A valine on one strand of the target lies amid a cluster of binder side chains, most of them aromatic or otherwise nonpolar. The target is the lasso peptide biosynthesis B2 protein from Isoptericola, possibly a single domain of it, and the binder is a helical minibinder of 93 residues. All structures and binding effects here are model predictions, and experiments might show otherwise.

Target sequence: MSGADVARRAARRLGRVPVALGAAGRVLAAEALLRTTRLPTMARLMGTPLASRDDAASAVAGPLDLSDAEARRMRAVGRVLRLSPFGSTCLRRALCAGHALRRRGPRLVVGVAKRDGVVSAHAWLVVDGVNLDPDGSVEFLPLSLGEGSVTA

Starting binder: MEDPIEQVKSALKTLSDEDLLVYLKELAEYLSDRDNRANFREAFRKVFVSRYPDSADQADAFFQIFDDLITMAAKNIAQKEYLLEFLELLFPD

That valine is Val119. Binder Phe48, Tyr52, Ser55 and Phe62 gather around it, while helix 4 reaches target Arg38 and Leu145, and helix 5 meets target Arg53. Every change below is in the binder, and each mutant is compared with the parent sequence, meaning the best design so far.

When it comes to M72K, predicted binding gets better. Met72, on helix 4, rests against target Leu145, and lysine instead hydrogen bonds to that residue's backbone. A long side chain with a polar tip plausibly suits a loop with backbone oxygens on offer. The gain comes despite the loss of binder Glu85's salt bridge to target Arg53, and M72K joins the parent sequence.

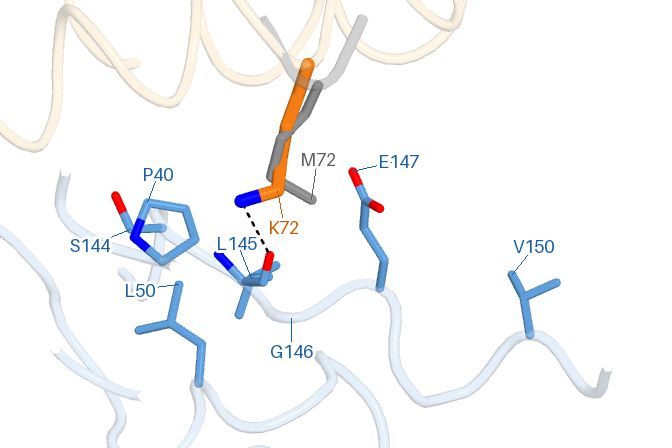
M72K near target Ser144, Leu145 and Gly146, with the old side chain gray, the new one orange and target residues blue. Throughout, dashed lines are the polar contacts of just the one model drawn; some don't hold up in repeat predictions, and the text doesn't count them.

The Y82D variant should bind far less tightly than the parent sequence. Tyr82, on helix 5, lies against target Arg53 and hydrogen bonds to it. Aspartate might seem a natural partner for arginine, yet the mutant has no reliable docked position. This parent may depend on the ring's contact, so tyrosine stays.

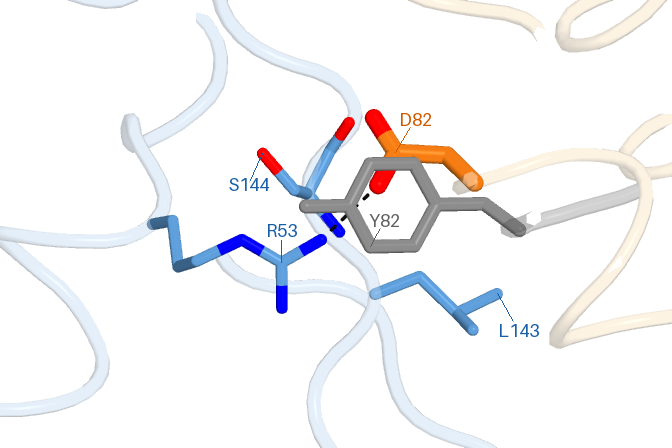
Y82D with target Arg53, Leu143 and Ser144.

The F48W mutant looks like a large step backward in predicted binding. Phe48, on helix 3, presses against target Val119, but with tryptophan the binder cannot be placed with confidence. The larger indole may not fit among the side chains crowding the valine. Phenylalanine is kept.

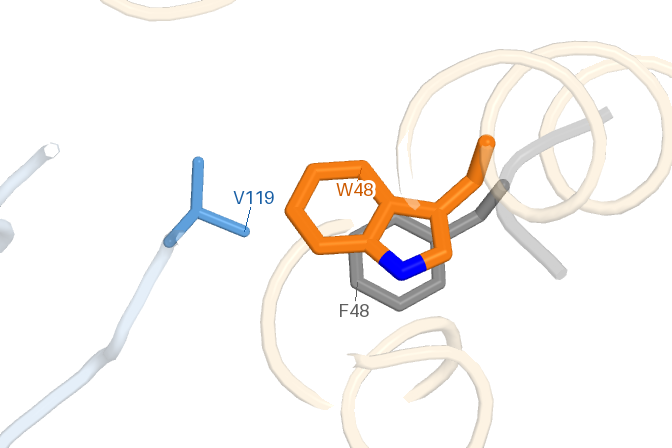
F48W beside target Val119.

Next comes R37K+D67E, and the result is predicted to be a much looser binder. Binder Arg37, on helix 3, lies against target Arg38 despite their like charges, and Asp67, on helix 4, forms a salt bridge with the same residue. Lys37 makes no lasting contact, and Glu67 only grazes the arginine. Both charges are preserved, so side-chain shape and reach probably matter, though the blame cannot be divided. Neither change is kept.

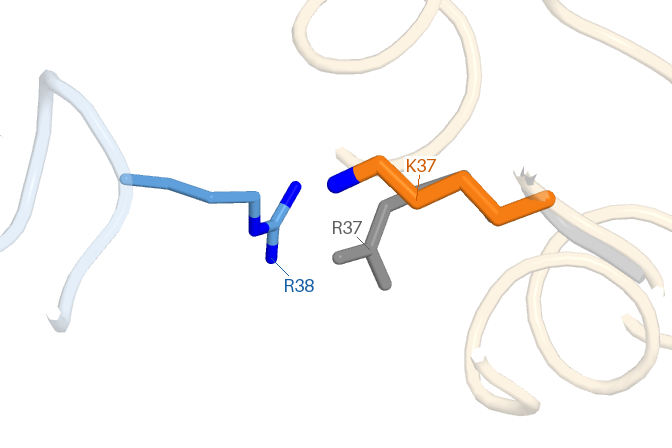
R37K near target Arg38, with the old binder laid onto the new pose.

F62S is worth a look, because it is expected to impair binding severely. Phe62, on helix 4, covers target Val112, Val119, Ser120 and Ala121. Serine is too small and polar to replace that broad nonpolar contact, which likely explains why no convincing complex emerges. Phe62 stays.

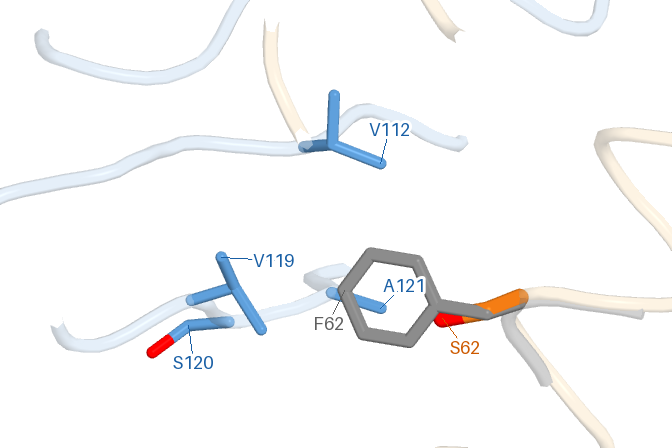
F62S with target Val112, Val119, Ser120 and Ala121, the variant laid onto the earlier design's pose.

The Y52F+E85W variant is compared with the parent sequence, and its predicted binding is much worse. At loop position 52, phenylalanine still touches target Val119 but lacks the hydroxyl that bonds to target Lys114. On helix 5, Glu85 touches target Leu141, and tryptophan extends that contact to Val112 and Leu143. However, binder Phe86 and Leu89 lose their contacts with target Leu143 and Lys114, respectively. The indole may be displacing its neighbors, but the two changes are not separated, and both are dropped.

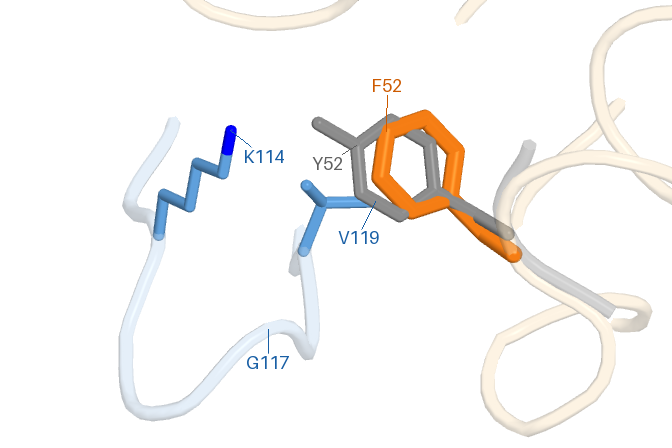
Y52F with target Lys114, Gly117 and Val119.

With R41M+A61F, computed binding gets much better. Position 41, on helix 3, has no consistent target contact as either residue. Ala61, on helix 4, only brushes target Ala121, whereas phenylalanine reaches target Cys90, Leu91, Val110, Ala121, His122 and Ala123. Filling this largely nonpolar patch between helix and strands is the likely explanation, although A61F is never tested alone. Both changes enter the parent sequence.

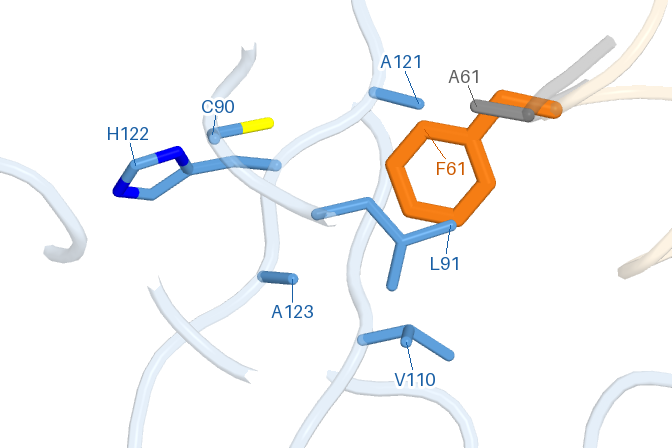
A61F among target Cys90, Leu91, Val110, Ala121, His122 and Ala123.

The Y52A variant should bind about as well as the parent sequence. Alanine gives up the tyrosine's hydrogen bond and packing with target Lys114 and hardly reaches Val119, while binder Leu90 gains a backbone hydrogen bond to that lysine. The tyrosine therefore seems dispensable in this parent, but with no gain from removing it, it stays.

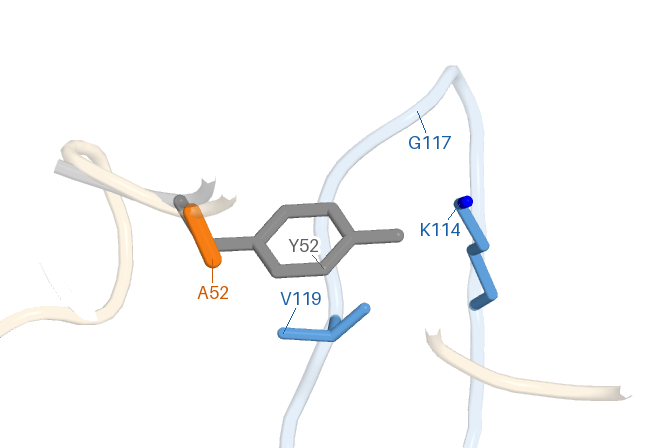
Y52A with target Lys114, Gly117 and Val119.

In the predictions, the R51V mutant looks like a wash. Arg51, on helix 3, sits near the similarly charged target Lys114, and valine makes no sustained contact. Removing the apparent repulsion achieves little, perhaps because flexible, solvated side chains can avoid each other. The parent sequence is unchanged.

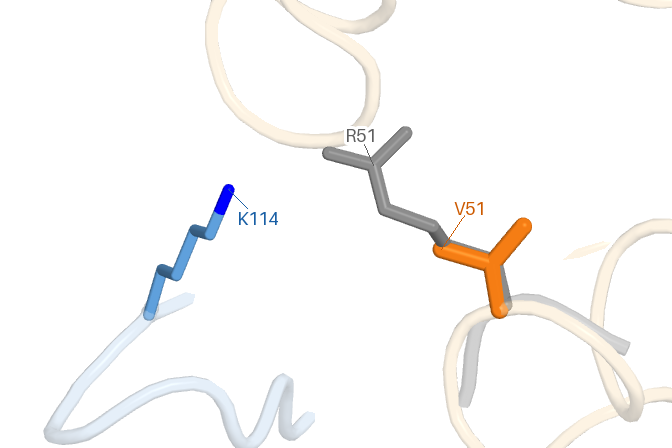
R51V near target Lys114.

The next mutant is L31F+L69Y+T71Q, and it is modelled as a looser binder. On helix 2, Leu31 scarcely meets target Arg38, while Phe31 hydrogen bonds to it through the backbone. On helix 4, Tyr69 touches target Leu145 just as leucine does, and Gln71 leans on Arg38 in place of threonine's hydrogen bond. These contacts do not reveal which change costs most, and the set is rejected.

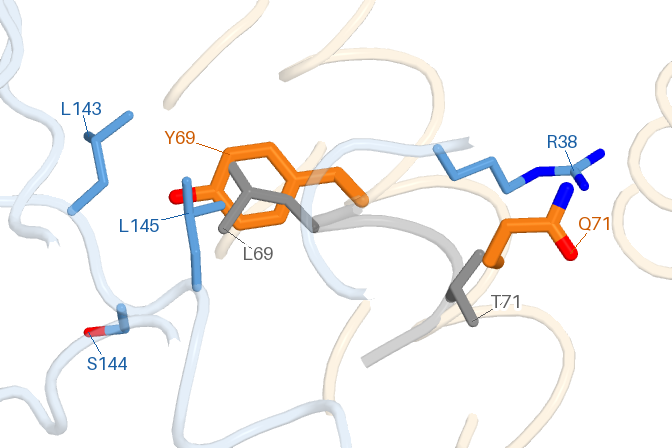
L69Y+T71Q with target Arg38, Leu143, Ser144 and Leu145.

Y82D is worth another look on the current parent sequence, where it leaves predicted binding about the same. Aspartate trades the ring's packing on target Arg53 and Ser144 for a salt bridge with Arg53. The same change was very damaging before R41M+A61F, so a better anchored binder may be able to absorb it. Tyr82 is retained.

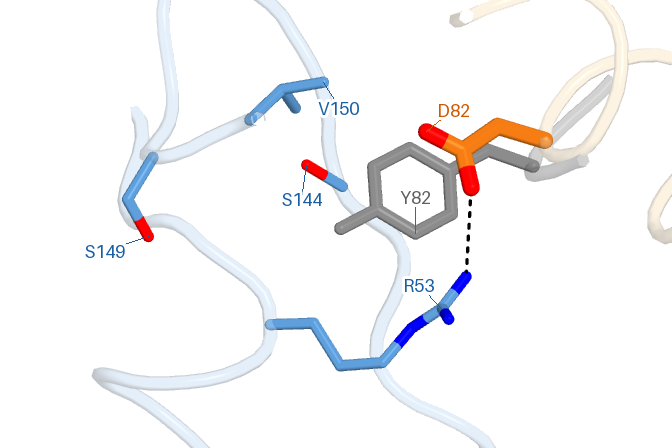
Y82D with target Arg53, Ser144, Ser149 and Val150.

Set against the parent sequence, Y52L+K72P is judged far worse in predicted binding. Leu52 keeps contact with target Val119 but loses Lys114, and Pro72 gives up both the hydrogen bond and the packing at target Leu145. Since alanine is tolerated at 52, suspicion falls on proline, which lacks a backbone NH and could also distort helix 4. Neither change goes forward.

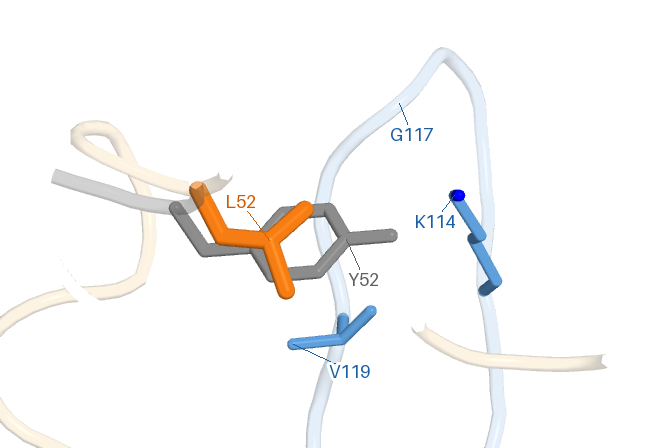
Y52L with target Lys114, Gly117 and Val119.

As for Q64M+D68A+T71Q, all on helix 4, predicted binding improves. Gln64 hydrogen bonds to the backbone of target Thr37 and Leu39, whereas methionine nestles against target Leu34, Leu39 and Leu91. Ala68 keeps the contact with target Pro40 without placing a charge beside it. Gln71 exchanges threonine's hydrogen bond to target Arg38 for packing on Arg38 and Pro40. A better nonpolar match is a reasonable inference, but no single change earns the credit, and T71Q also appeared in a losing combination. All three join the parent sequence.

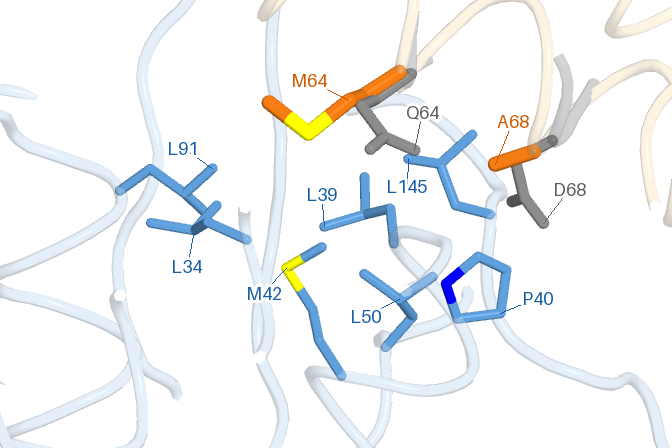
Q64M+D68A with target Leu34, Leu39, Pro40 and Leu91.

The L31M+Q58F variant should bind roughly as tightly as the parent sequence. Methionine at 31, like leucine, only skims target Arg38. In the loop before helix 4, Gln58 hydrogen bonds to the backbone of target Ala121, while phenylalanine lies over Ser120 and Ala121. This may be an even trade, and neither change is adopted.

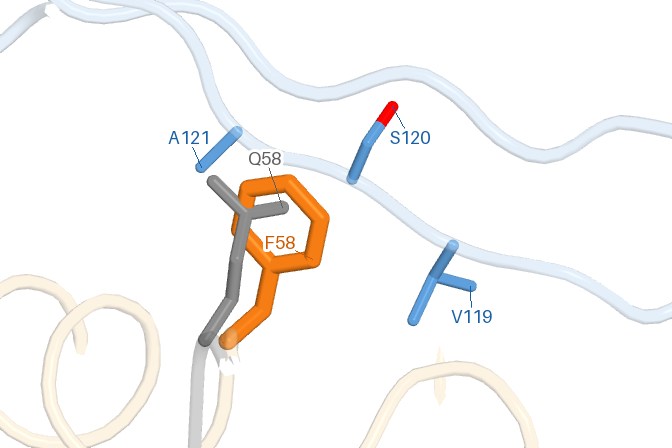
Q58F with target Val119, Ser120 and Ala121.

The F86H mutant looks like a major step backward in computed binding. Phe86, on helix 5, makes only glancing contact with target Val112 and Leu143, yet histidine leaves the binder without a dependable pose. So little contact does not explain the loss, though the ring may support the binder's own core. Phe86 stays.

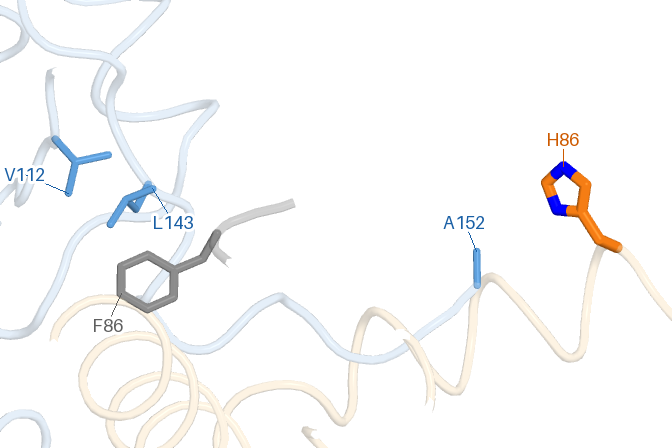
F86H with target Val112, Leu143 and Ala152, the variant laid onto the earlier design's pose.

The best design overall carries R41M+A61F+Q64M+D68A+T71Q+M72K. It has a confidently modelled interface and is predicted to bind far better than the starting binder.

Final binder: MEDPIEQVKSALKTLSDEDLLVYLKELAEYLSDRDNRANFMEAFRKVFVSRYPDSADQADFFFMIFDALIQKAAKNIAQKEYLLEFLELLFPD

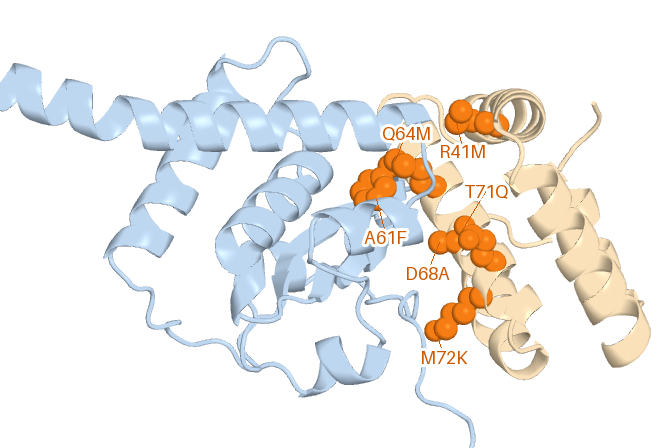
The final complex, with the target pale blue, the binder pale orange and side chains that differ from the start shown as orange spheres.

For this target, the predictions favor nonpolar coverage of the strands and the neighboring leucines. Keep binder Phe48 and Phe62 around target Val119, and keep Phe86 despite its slight contact. Phe61 by target Leu91 and Val110, Met64 by target Leu34 and Leu39, and Ala68 by target Pro40 are also favored, though each arrived with other changes. Around that center, the predictions favor binder Lys72 at the backbone of the target's Leu145 loop, and the Arg37 and Asp67 pair at target Arg38. Tyrosine is the safer choice at binder position 82, facing target Arg53, since aspartate is tolerated only in the later parent. Binder positions 51, 52 and 58 appear more forgiving.

The changes to avoid are a larger ring at 48, a small polar residue at 62 and histidine at 86, and probably also proline at 72 and tryptophan at 85. Even swaps that preserve charge deserve caution around target Arg38.